Side-chain swaps in a minibinder against a cysteine methyltransferase

The target is a cysteine methyltransferase from Actinomycetes, or possibly one domain of it: MVTGPDLSAEDARERYVESVLTVVEQVPPGRVTSYGAIAGVVGSGPRRVGNVLARHGAPVPWWRVVRADGSLPPSHEENARPHYLDEGTPLRSTGAVDMPAAFWDPETRE

The starting design is a 76-residue minibinder: LSKFDKKLLRKVFEEFMEVVEDYGLEPGPDVDEKKIAHFVSIGGEYSDADSAEIGRDFYEIYKQPNPRKRFREAVA

Predicted starting complex, target first:
Amino acid sequence: MVTGPDLSAEDARERYVESVLTVVEQVPPGRVTSYGAIAGVVGSGPRRVGNVLARHGAPVPWWRVVRADGSLPPSHEENARPHYLDEGTPLRSTGAVDMPAAFWDPETRE
Amino acid sequence: LSKFDKKLLRKVFEEFMEVVEDYGLEPGPDVDEKKIAHFVSIGGEYSDADSAEIGRDFYEIYKQPNPRKRFREAVA
């Protein structure tokens, strides 16, 4: 039986994508985590996490994943704000997420 | 590129190359300067303005054969 191109590599990428999305789905409403925190749990760099969300993040609460300072990349800020208001996510006066108040650590789940 | 810390810049460039190689991305249709700038900004180490500058330079390097070699030459 001829399998597709390097099934081992494709399987690993699919498992990686699933692991990232699974962590994002666990973030409670009104809380956020960071790209770096997810990367620490799944064993990667933060930019690869960001790529997963850009490609596959539509069905998960992607707005609950932010940069370490509580900001989103500019293209996402406007679309994220209604979600933060709905969920009661603590925000700074700048509009960025108040990370000390909102941060949920995916390793400890707190 | 000369104004940025070279160790950090190399780490970021390798993160970029890993993604483009893993997904088989090509300059132009898949990846442009703005997409690279956005990607660079994810880590939070650079301002949006610095990310845009890095994005332009990474794109010019990425367009060339042997981008890793070109990057090493550019930051030497």

The site is largely helical and rich in arginine. Target Arg47 is surrounded by binder Val12, Glu15, Phe39, Val40, Ile42 and Glu45. The binder's first helix also reaches target Arg13, Arg48, Asn51 and Arg55, while its second meets target Tyr35, Pro46, Arg67 and Pro73.

No experiment stands behind these structures or outcomes; all are predictions. Each variant is made from, and compared with, the best design so far, called the parent.

1. The binder with phenylalanine 39 to arginine and aspartate 48 to glutamate is predicted to be a far weaker hit than the parent. Binder Phe39, in helix 2, lies against target Arg47 and hydrogen-bonds to it through the backbone, while Asp48, in helix 3, forms a salt bridge with target Arg67. The variant cannot be placed reliably. Repulsion between arginines is a plausible cause, though the longer acid may contribute.

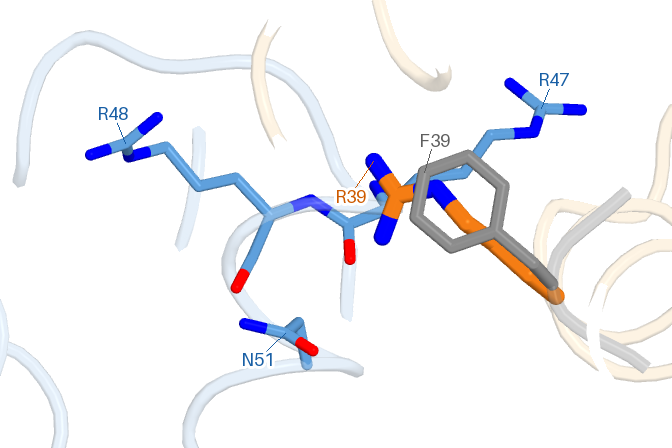
Phenylalanine 39 to arginine, laid onto the parent's pose, with the old side chain gray, the new one orange and target Arg47, Arg48 and Asn51 blue. Only one of the repeated predictions is pictured each time, with dashes for its possible hydrogen bonds; the discussion ignores those that don't recur across predictions.

2. Next comes histidine 38 to proline, which is predicted to reduce binding. The histidine, in helix 2, rests on target Pro73, and no dependable pose emerges for its replacement. Proline lacks the backbone hydrogen that helices use for bonding, so it may distort this stretch of the interface.

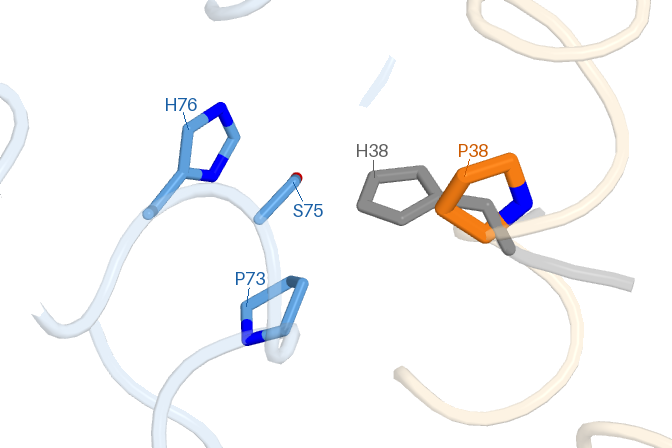
Histidine 38 to proline, beside target Pro73, Ser75 and His76.

3. The computed outcome of isoleucine 42 to lysine is a large loss of binding. Binder Ile42, in helix 2, nestles against target Tyr35, Pro46 and Arg47. The lysine's contacts are uncertain, but a positive charge probably sits poorly among nonpolar rings and beside an arginine.

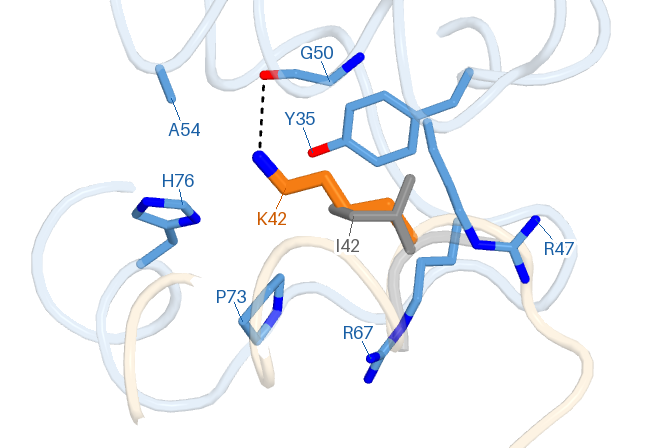
Isoleucine 42 to lysine, among target residues including Tyr35, Arg47 and Arg67.

4. Swapping glutamate 45 to methionine and aspartate 48 to leucine has the predicted consequence of greatly weakened binding. In the parent, loop residue Glu45 pairs with target Arg47, and Asp48 with target Arg67. Neither replacement can form a salt bridge, which may explain why the complex is poorly defined, although the swaps cannot be judged separately.

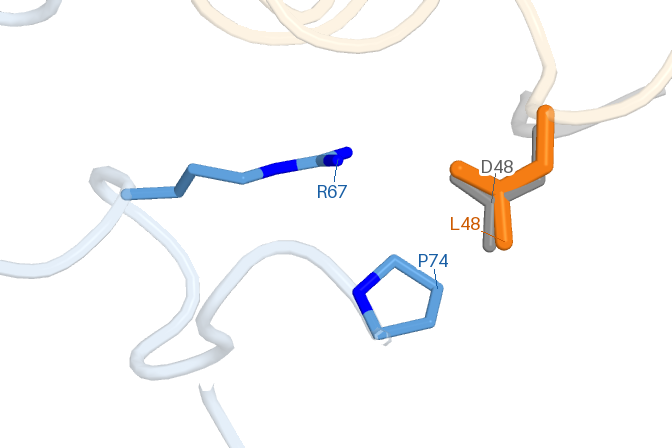
Aspartate 48 to leucine, near target Arg67 and Pro74.

5. When tyrosine 23 to tryptophan and glutamate 45 to phenylalanine are introduced, the modelled complex is far weaker. Binder Tyr23, in helix 1, leans on target Arg13 and Arg55, and Glu45 offsets the charge of target Arg47. With no trustworthy pose for the variant, added bulk and lost charge both remain possible causes.

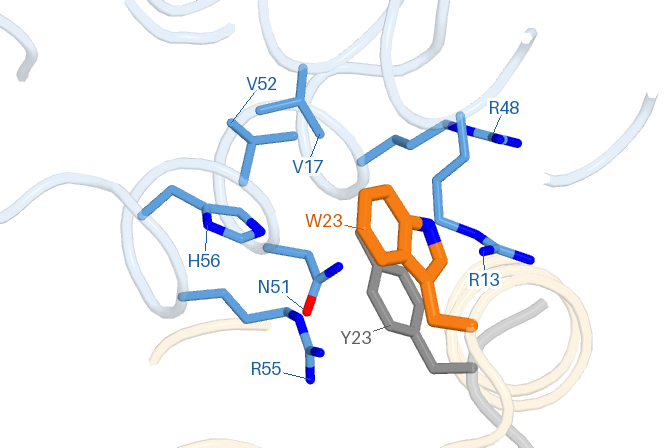
Tyrosine 23 to tryptophan, with target residues including Arg13, Asn51 and Arg55.

6. With phenylalanine 39 to tyrosine and glycine 43 to serine, predicted binding weakens sharply. Both sit in helix 2, where Phe39 presses on target Arg47 and Gly43 just grazes target Pro46 and Arg47. Each swap adds a hydroxyl that may lack room or a partner, but the variant's placement is too uncertain to tell.

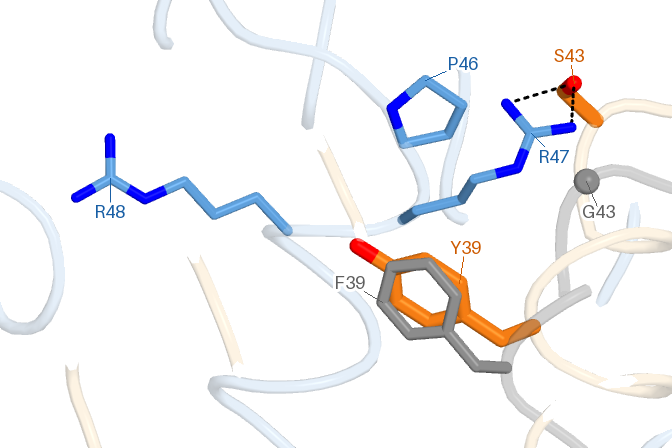
Phenylalanine 39 to tyrosine and glycine 43 to serine, beside target Pro46, Arg47 and Arg48.

7. The binder with histidine 38 to glutamate is predicted to be a stronger hit than the parent. Glu38 keeps the histidine's contact with target Pro73 and adds hydrogen bonds to the backbone and side chain of target Ser75. A carboxylate is a good hydrogen-bond acceptor, which likely explains the gain. This variant becomes the parent.

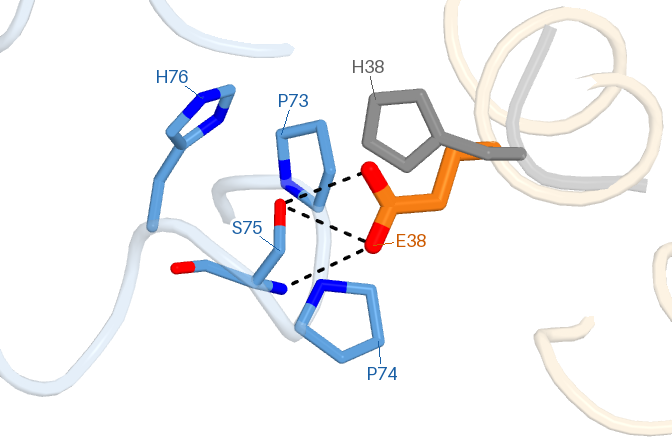
Histidine 38 to glutamate, alongside target Pro73, Pro74, Ser75 and His76.

8. For valine 20 to alanine and alanine 49 to glutamate, the prediction is enhanced binding. These positions, in helices 1 and 3, make no lasting contact with the target before or after, and binder Glu15 stops packing against target Arg47. The contacts do not explain the gain, though extra negative charge might suit this site. Both swaps are carried forward.

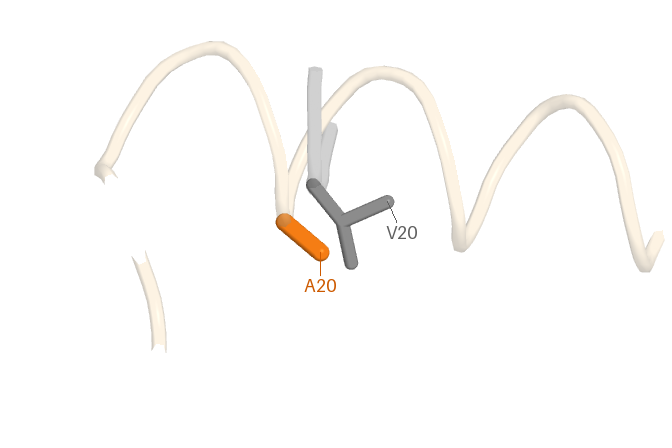
Valine 20 to alanine, with no target residue close enough to draw.

9. The computed outcome of serine 51 to alanine and lysine 69 to glutamate is no real change in binding. Neither position, in helices 3 and 4 respectively, engages the target steadily in either design. Elsewhere, binder Asp22 loses its salt bridge to target Arg13. Added negative charge apparently does not always help, and the parent stays.

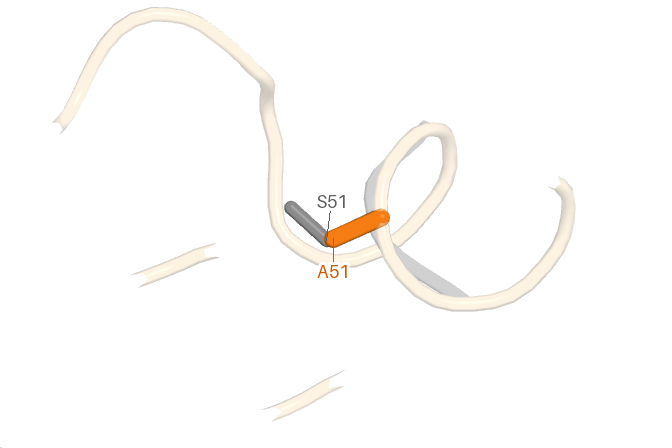
Serine 51 to alanine, with no target residue near enough to appear.

10. Swapping aspartate 22 to tyrosine has the expected consequence of much weaker binding in the model. Binder Asp22, in helix 1, forms salt bridges with target Arg13 and Arg48, whereas the tyrosine only brushes Arg13. Binder Glu18 picks up a salt bridge to Arg48, but this seems a poor substitute for an acid placed to reach both arginines.

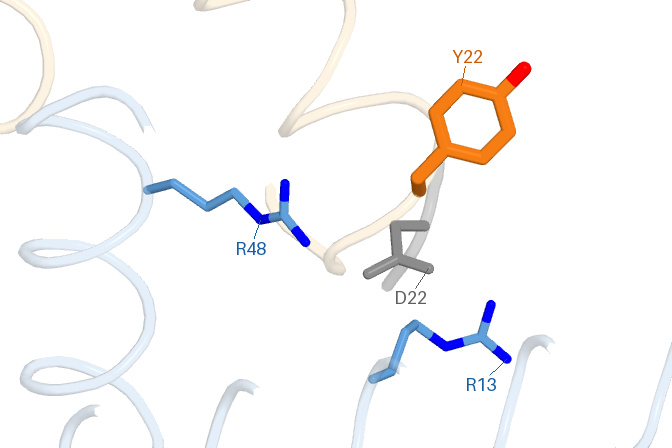
Aspartate 22 to tyrosine, near target Arg13 and Arg48.

11. When aspartate 22 to lysine is introduced, the complex is predicted to be far weaker. The swap puts a positive charge where the parent pairs with target Arg13 and Arg48. No convincing pose results, and repulsion in place of attraction is the likely reason.

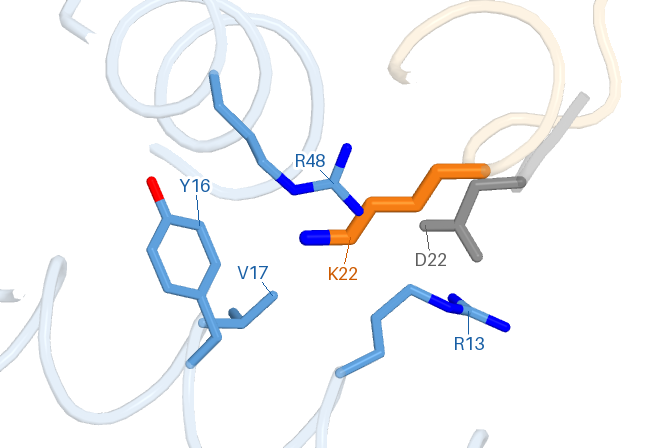
Aspartate 22 to lysine, laid onto the parent's pose near target Arg13, Tyr16, Val17 and Arg48.

12. With glutamate 38 to proline and isoleucine 42 to lysine, computed binding falls steeply. In the parent, Glu38 touches target Pro73 and Pro74 and hydrogen-bonds to Ser75, while binder Ile42 fits against target Tyr35, Pro46 and Arg47. The new contacts are unresolved. Each replacement is unfavorable alone in an earlier variant, so both probably contribute.

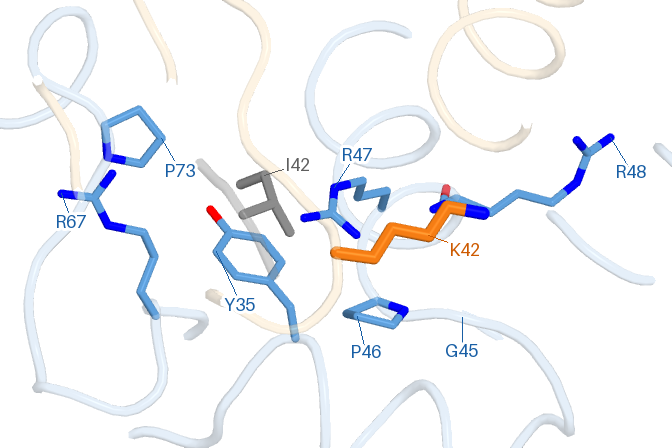
Isoleucine 42 to lysine, laid onto the parent's pose among target residues including Tyr35, Pro46 and Arg47.

13. The binder with aspartate 22 to glutamate and phenylalanine 39 to glutamate is predicted to be a much weaker hit, with no settled pose. Position 22 keeps its charge, but the extra length could upset its pairing with target Arg13 and Arg48. Position 39 gives up the ring that lies against target Arg47. Either could be responsible, so acids near arginines are no guarantee.

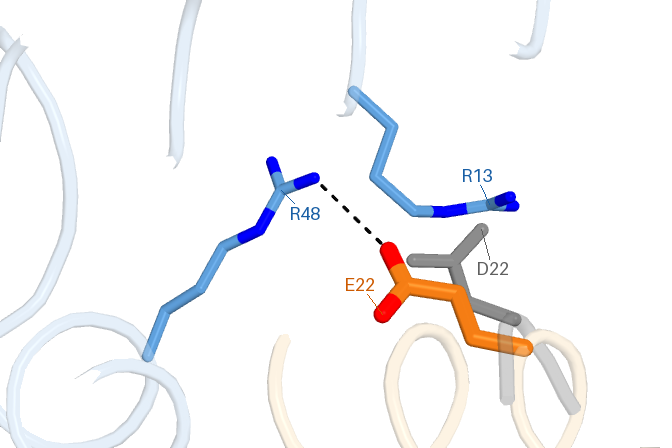
Aspartate 22 to glutamate, beside target Arg13 and Arg48.

14. Next come serine 2 to glycine and lysine 35 to serine, together predicted to enhance binding. Position 2 lies in the opening loop and position 35 in helix 2, and neither holds a steady target contact before or after. The contacts offer no explanation, although removing a lysine might ease long-range repulsion. The parent now includes both swaps.

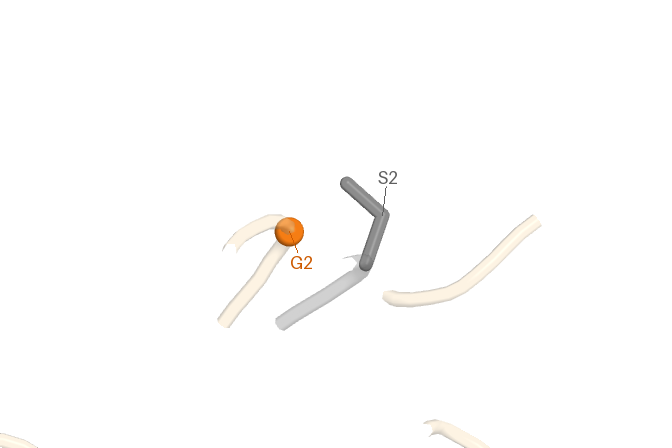
Serine 2 to glycine, with no target residue within drawing distance.

15. The modelled outcome of glycine 43 to aspartate and aspartate 48 to leucine is a large loss of binding. Binder Asp43 settles against target Pro46, which the glycine only skims. Binder Leu48 retains contact with target Pro74 but loses the salt bridge to Arg67, and binder Ser41 loses its hydrogen bond to that arginine. Meanwhile, binder Glu15, Val19 and Glu38 gain packing on target Arg47, Arg48 and Pro74 respectively, and binder Lys11 no longer sits near Arg47. Losing the polar bonds to Arg67 may outweigh these gains, though Asp43 could carry its own cost.

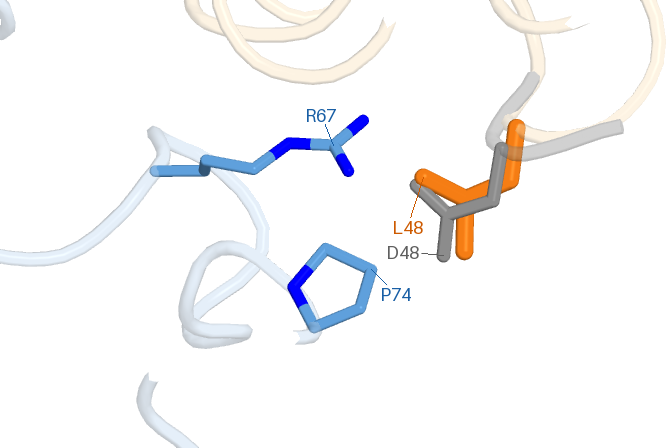
Aspartate 48 to leucine, alongside target Arg67 and Pro74.

16. Swapping isoleucine 42 to glutamine has the predicted consequence of severely weakened binding. In this parent, Ile42 packs against target Tyr35, Pro46, Arg47 and Gly50, whereas the variant has no reliable placement. Glutamine is neutral yet fares badly, as lysine does, suggesting that the branched, nonpolar side chain itself matters.

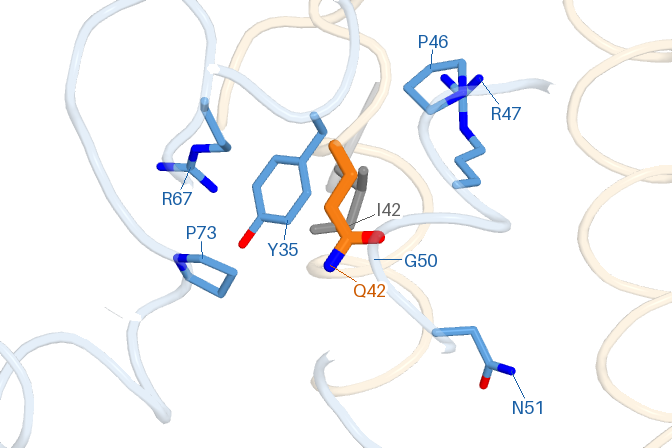
Isoleucine 42 to glutamine, among target residues including Tyr35, Pro46, Arg47 and Gly50.

The best design is variant 14, predicted to bind far better than the start. It carries serine 2 to glycine, valine 20 to alanine, lysine 35 to serine, histidine 38 to glutamate and alanine 49 to glutamate.

Its sequence is: LGKFDKKLLRKVFEEFMEVAEDYGLEPGPDVDEKSIAEFVSIGGEYSDEDSAEIGRDFYEIYKQPNPRKRFREAVA

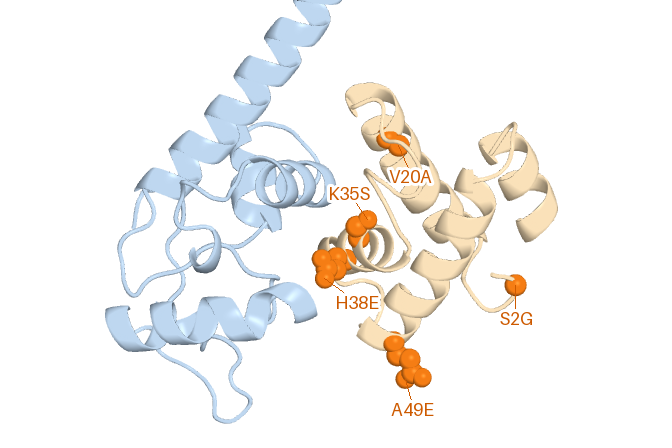
The final complex, with the target pale blue, the binder pale orange and side chains that differ from the start as orange spheres.

The predictions favor a binder that meets this target's arginines with well-placed acids: Asp22 for target Arg13 and Arg48, Glu15 and Glu45 for target Arg47, and Asp48, helped by Ser41, for target Arg67. They also favor a branched, nonpolar side chain at binder position 42 and a hydrogen-bond acceptor such as glutamate at 38, facing target Ser75. Binder Val12 and Phe39 supply packing against target Arg47, and binder Tyr23 and Leu25 against target Arg55. The evidence is clearest at positions 22, 38 and 42, where single swaps isolate the effect.

The predictions argue against lysine or tyrosine at binder position 22, proline at 38, and polar or positive side chains at 42. Changes at 23, 39, 43, 45 and 48 also look risky, though they are tested only in pairs. Positions that make no steady contact with the target appear to leave more room for improvement.